# Tuning a minibinder against a DcrB-related protein

The target is a DcrB-related protein from Erwiniaceae.

Target sequence: MAITLTEGTLTVDQACRDESITLLRFSALSATLVVTRAWDLSATQREGYLAQQLAVVEQRTNHFRMEPSQPAMLGPLPAEEVALTFEQNGATLVQRLLVAELDDHLLVLNFSRATDFDDAALATWQQIKQSFIPRREGELAL

Starting binder: MTDEDRARFEAFAERLLRKVVELRGPPVEPEVRELARDFAEAGDPSDLRLAFAILVSPILNEPR

Backbone model:
């Protein structure tokens, strides 16, 4: 498996689970991207996962607003996307949240700003989603 | 929340906390740890990892 770092690429021959977290700061956009994975979810936990997690967020925040979830794509991979806004400790957050289901985990992209997304931030978000190439793209292609 | 679910959450929260502190610096660490503790004590659904990641985002985006 090839692992891409800021400094280059590693090749790992042993079976492994990527438990890393990617955090990118886009200074020109005043935005962050956080990439996480939810491993080891049971079938019951996976069902309605996004809705259940958002309910917890709503209970713990002020002025929570979200648009209905929409079908989306992470490259060729089907995904679900939500646009949300909330306040926590007087700080406003605006977020685009994308969840893609893989065989053994959920992949989550969280793109956030402290103010509404401008055209440049939205364009970057779309470019990121369109850029995704699955490791087994040929096997998952229609 | 089972002991296994709690351990899974705490491991996830520690990994995310370390990334946040790398980006924002040591002064944010107590704030992130308090948030993680509040989640672990809630006794809510069996998984809270995404909800925690969503609620860490304001700390990442605070003005310096």
């Amino acid at each position: 498996m090839a692992i891409t770092l800021t400094e280059g690429t590693l090749t790992v021959d042993q079976a492994c689970r990527d438990e890393s977290i990617t955090l990118l700061r886009f200074s020109a956009l005043s935005a962050t991207l956080v990439v996480t994975r939810a491993w080891d979810l049971s079938a019951t936990q996976r069902e309605g996962y996004l809705a259940q997690q958002l309910a917890v967020v709503e209970q713990r925040t002020n002025h929570f607003r979200m648009e209905p979830s929409q079908p989306a794509m992470l490259g060729p991979l089907p995904a679900e996307e939500v646009a949300l806004t909330f306040e926590q400790n007087g700080a406003t957050l605006v977020q685009r949240l994308l969840v893609a289901e893989l065989d053994d985990h959920l992949l989550v992209l969280n793109f956030s700003r402290a103010t509404d997304f401008d055209d440049a931030a939205l364009a970057t978000w779309q470019q990121i989603k369109q850029s995704f190439i699955p490791r087994r793209e040929g096997e998952l292609a229609l | 929340m089972t002991d296994e679910d709690r351990a899974r959450f705490e491991a996830f929260a520690e990994r995310l906390l370390r990334k946040v502190v790398e980006l924002r610096g040591p002064p944010v660490e107590p704030e992130v740890r308090e948030l993680a503790r509040d989640f672990a004590e809630a006794g809510d659904p069996s998984d809270l990892r995404l909800a925690f990641a969503i609620l860490v985002s304001p700390i990442l985006n605070e003005p310096r």

All structures and effects on binding here are a computational model's plausible guesses, not measurements.

## Helix 1 and the loop before helix 3

The first candidate carries L23E and P45Q. The binder's L23, in helix 1, rests against target L23 and R25, while its loop residue P45 meets target Q52 and V56. Introducing the pair is predicted to lower binding sharply. No reliable bound arrangement emerges to separate their effects, and the starting design remains the template.

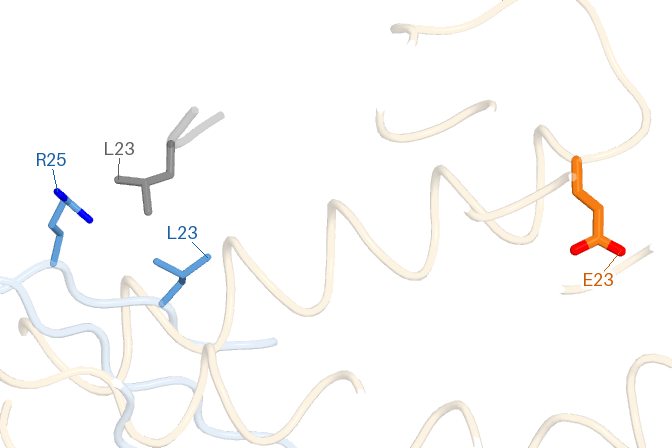
L23E beside target L23 and R25, with the old side chain gray, the new one orange and target residues blue. Each close-up shows one of several predicted models, with close polar atoms joined by dashes; only those that persist from model to model count as bonds in the text.

Next come L16A, D38E and S46V. Binder L16 lies against target I21, D38 in helix 2 grazes target R60, and S46 hydrogen-bonds to target Q45. Against the template, this is predicted to be a far poorer binder. Its placement is uncertain; lost nonpolar bulk or the missing serine hydroxyl may contribute.

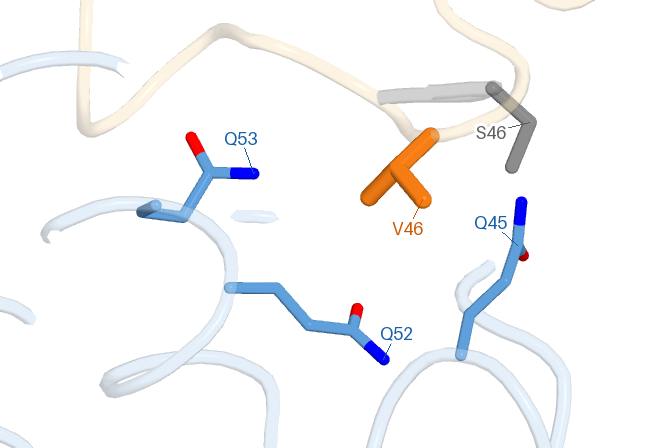
S46V with target Q45, Q52 and Q53.

D5R, L23R and E31S alter the leucine beside target L23 and R25, along with D5 and E31, which skim target Q45 and N89 respectively. Should these mutations be made, recognition is expected to deteriorate severely. No dependable complex forms, perhaps partly because the new R23 repels target R25.

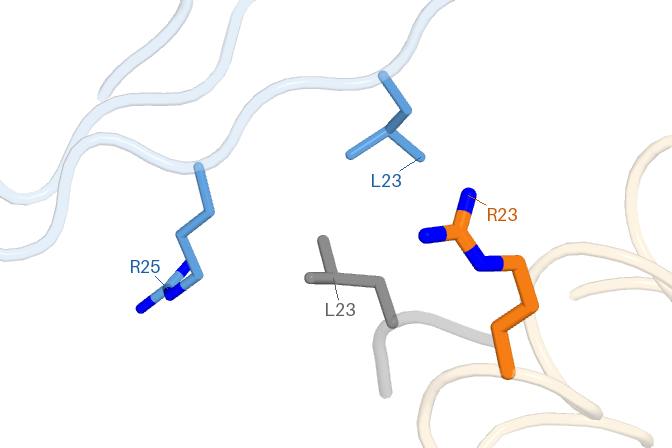
L23R with target L23 and R25.

The following candidate pairs D47V with S57F. Loop residue D47 touches target L41 and hydrogen-bonds to target Y49 and, by its backbone, Q53. In helix 3, S57 touches target L93 and hydrogen-bonds to target Q95 and N110. The variant shows greatly reduced predicted binding. It finds no clear position, possibly because neither new side chain can hydrogen-bond and phenylalanine needs much more room.

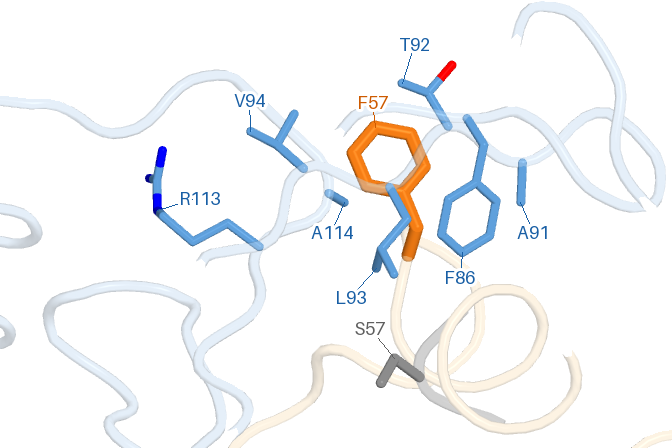
S57F near target F86, L93 and R113.

## Helix 2 and the target's helix

A42Y enlarges a helix 2 residue that brushes target R60, and L48D replaces a loop leucine lying on target V56. Introducing both is expected to lower binding steeply. The complex is unresolved, though a charge beside valine or a crowded tyrosine could be costly.

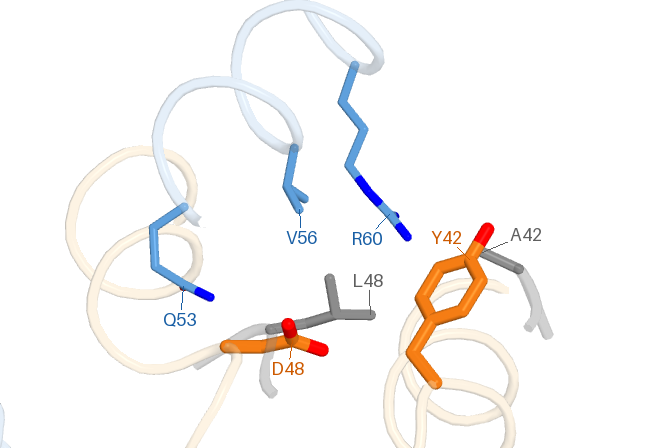
L48D and A42Y with target Q53, V56 and R60.

D38E returns, now with A40L. Binder D38 just reaches target R60, and A40 has no steady partner on the target. Against the template, predicted binding is about unchanged, and neither mutation is kept. E38 still only grazes R60 and L40 gains no lasting contact, suggesting that L16A or S46V, rather than D38E, drives the earlier loss.

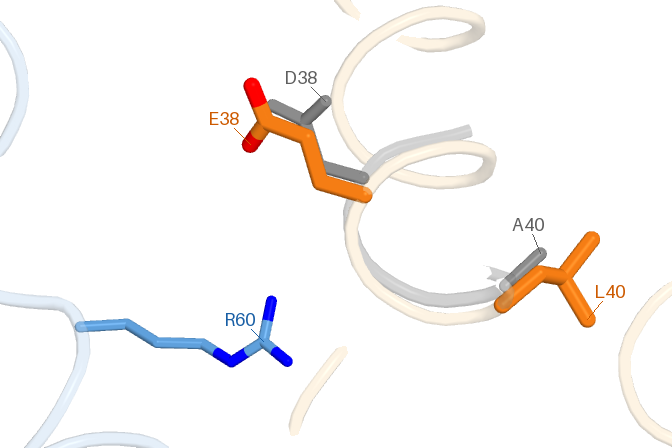
D38E and A40L with target R60.

## The target's strands and the adjoining helix

L16F, L48P and A53V come together. Binder L16 contacts target I21, L48 contacts target V56, and A53 in helix 3 hardly reaches target N110. Should all three be made, recognition is predicted to improve, and this candidate becomes the template.

F16 now spans target I21 and V34, V53 meets target V34 and N110, and P48 only skims target Q53. Binder F12 also gains target I21 and F39 gains target V56, while D47 loses target Y49. Fuller nonpolar cover around V34 probably helps, though no mutation can be credited alone.

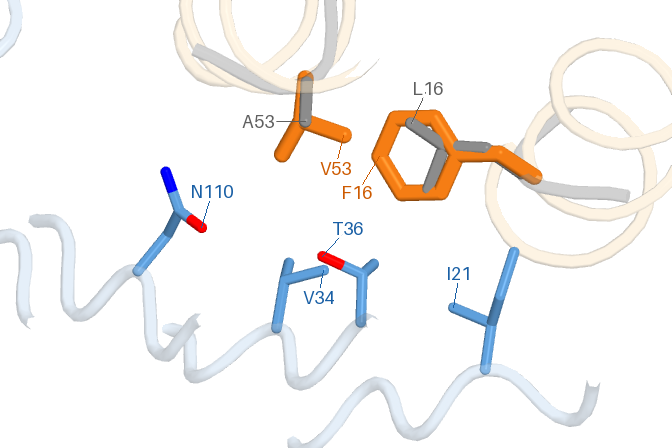
L16F and A53V with target I21, V34, T36 and N110.

F16L, K19I and L35K follow. Binder F16 covers target I21 and V34, K19 also leans on I21, and L35 grazes target R60. The variant shows much weaker modelled binding. It lacks a trustworthy placement; restoring leucine may surrender the V34 contact, but the other mutations could matter too.

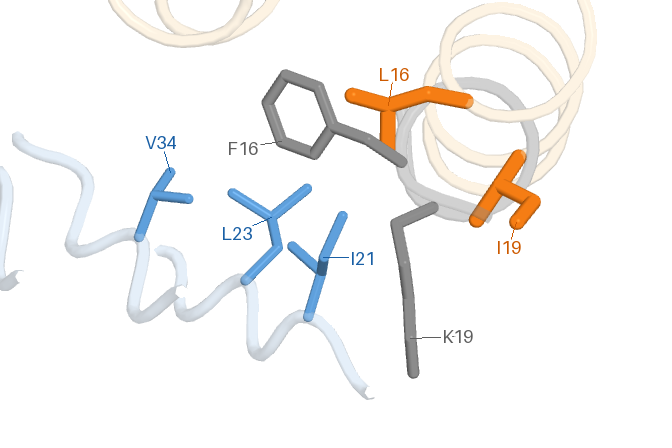
F16L and K19I with target I21, L23 and V34.

R8L and K19P change helix 1 residues that touch target D40 and I21, respectively. Introducing them is predicted to lower binding drastically. No settled complex appears, plausibly because proline, lacking a backbone amide hydrogen, disrupts the helix.

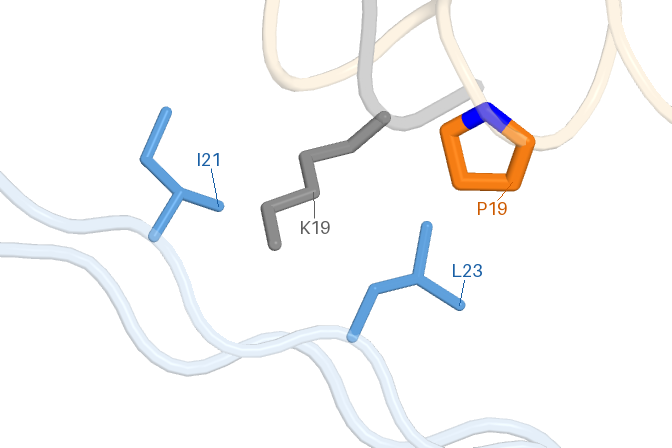
K19P with target I21 and L23.

L50W and N61S lie at opposite ends of helix 3. Binder L50 nestles among target Y49, Q53 and L97, while N61 hydrogen-bonds to target T32 and touches target L93, S112 and R113. Against the template, the pair is predicted to make a much poorer binder. The geometry is uncertain, but tryptophan may be too large or serine too short.

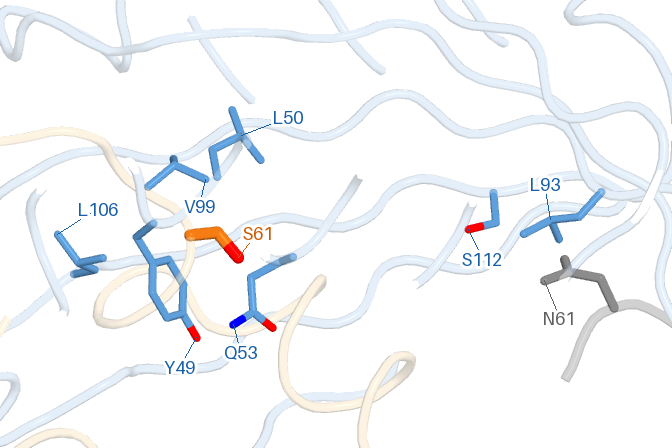
N61S, with target residues including L93 and S112.

Another candidate combines F16R, D44N and D47F. Binder F16 sits on target I21 and V34, D44 brushes target Q52, and D47 contacts target L41 and Q53. Should these be made, recognition is expected to deteriorate greatly. The binder cannot be placed reliably, and arginine's charge on a nonpolar patch is one possible cause.

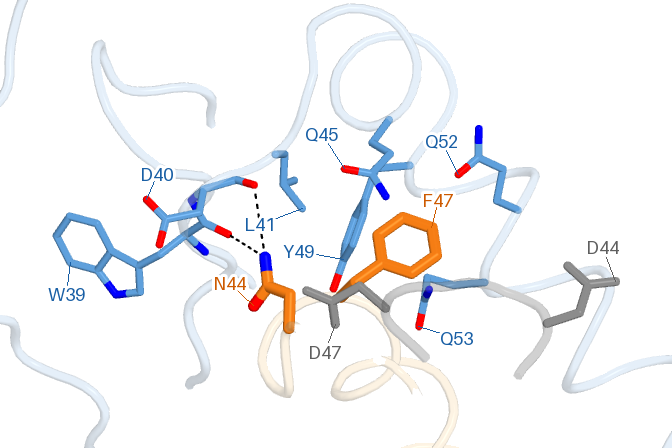
D47F and D44N near target L41, Y49, Q52 and Q53.

F16M and I54V keep both sites nonpolar. They replace the ring over target I21 and V34 and the helix 3 isoleucine against target V57 and F86. The variant shows strongly reduced computed binding. No convincing complex results, hinting that size and shape matter at one or both sites.

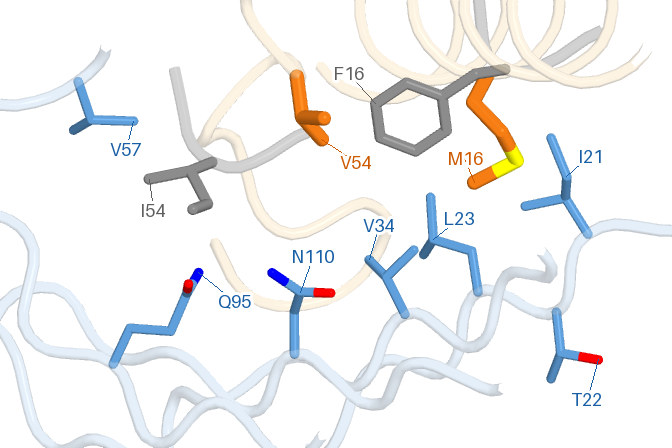
I54V and F16M near target I21, V34, V57 and Q95.

Next are K19Y, D38T and A51E. Binder K19 touches target I21 and D38 skims target R60. A51 fits against target Q53 and V56, its backbone hydrogen-bonding to Q53. Introducing the set is predicted to lower binding severely. There is no firm structure to read, but glutamate may not fit alanine's space.

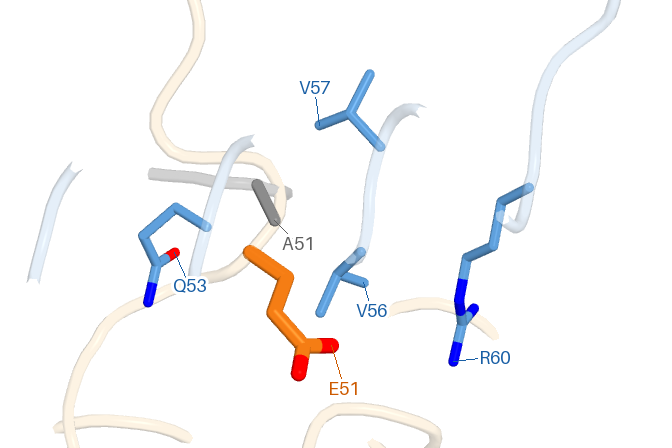
A51E with target Q53, V56, V57 and R60.

## Around target R25 and R60

L23D and D44F change the binder leucine beside target L23 and R25 and the loop aspartate that grazes target Q52. Against the template, they are predicted to give a better binder, and both are carried forward.

D23 keeps touching target L23 and forms a salt bridge with target R25, while F44 lies against target V56 and R60. New hydrogen bonds join binder K19 to the backbone of target I21, and the backbone of binder L60 to target R25, although S46 loses its bond to target Q45. Charge pairing and aromatic packing may both help. The earlier L23E supplies the same charge, so that candidate's loss may reflect glutamate's extra length, the accompanying P45Q or the different template.

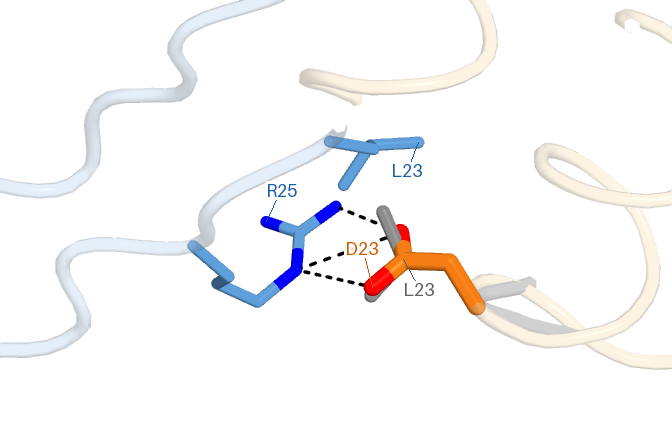
L23D with target L23 and R25.

F44D and N61L replace the ring on target V56 and R60 and the asparagine bonded to target T32. Should both be made, predicted recognition deteriorates sharply. D44 scarcely reaches V56, and L61 retains target L93, S112 and R113 but loses the hydrogen bond. Either loss could explain the drop.

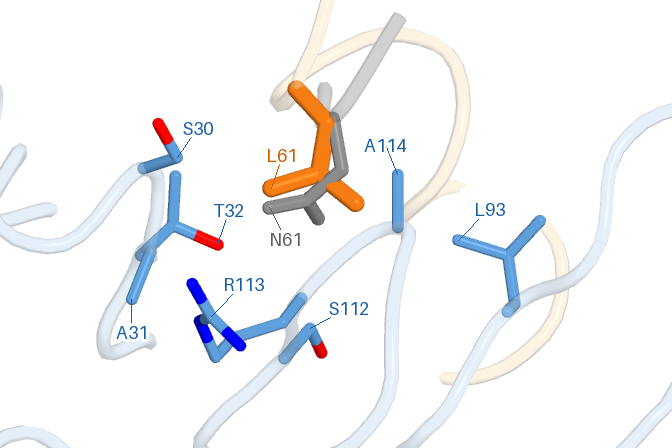
N61L near target T32, L93, S112 and R113.

D5S, K19E and F44P affect a faint contact with target Q45, the bond to target I21 and the packing on target V56 and R60, respectively. The variant shows far lower predicted binding. None of the new residues holds a steady target contact, and binder D23 loses its salt bridge while F16 loses target V34. Helix 1 apparently shifts, which may compound the loss of the ring.

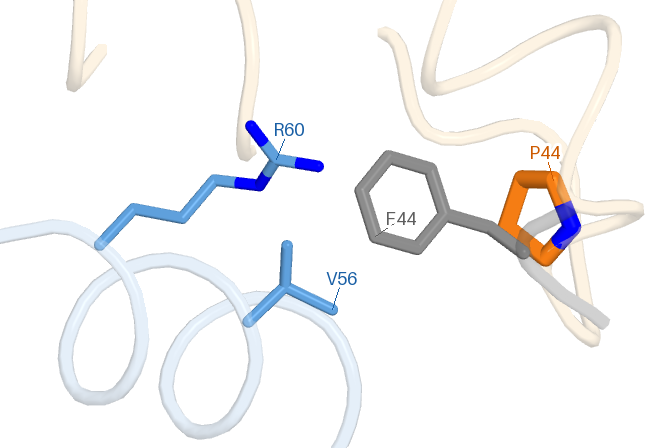
F44P with target V56 and R60.

## The pocket beside target Y49

F39Y, D47E and L50F each enlarge a side chain. Binder F39 rests on target V56 and R60, the D47 backbone bonds to target Q53, and L50 sits among target Y49, Q53, L97 and V108. Introducing them is expected to lower binding greatly. Y39 loses steady contact, whereas E47 adds a backbone bond to target Y49 and F50 additionally reaches target L50. Losing the F39 packing may outweigh these gains, but the contacts do not settle the cause.

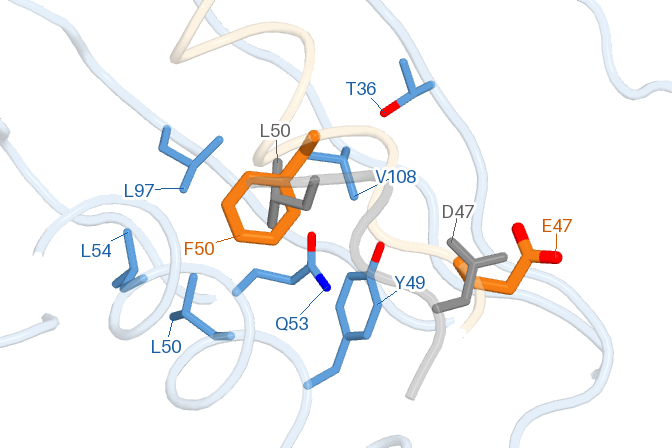
L50F and D47E near target Y49, L50, Q53, L97 and V108.

## The whole interface

The best design carries L16F, L23D, D44F, L48P and A53V, and is predicted to bind far better than the start, in a confidently modelled complex.

Final binder: MTDEDRARFEAFAERFLRKVVEDRGPPVEPEVRELARDFAEAGFPSDPRLAFVILVSPILNEPR

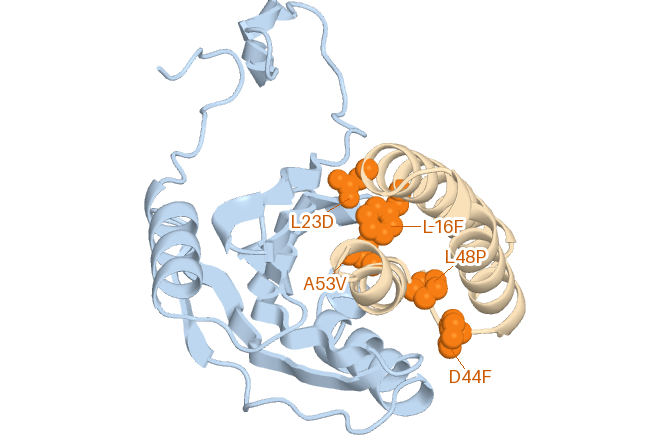
The final complex, with the target pale blue, the binder pale orange and side chains that differ from the start as orange spheres.

The predictions favor well-fitted nonpolar side chains: binder F16 and V53 over target V34, binder F39 and F44 against target V56 and R60, binder L50 beside target Y49 and L97, and binder I54 on target V57 and F86. Around these, they favor binder D23 opposite target R25, binder K19 at the backbone of target I21, a small A51 beside target Q53, and hydrogen bonds from binder S57 and N61 to target Q95 and T32.

Because the mutations come in groups, the cautions are tentative. The predictions argue against proline within helix 1, positive charge facing target R25, charges on the nonpolar patches, giving up phenylalanine at binder position 16, 39 or 44, and extra bulk at binder position 50, 51 or 57.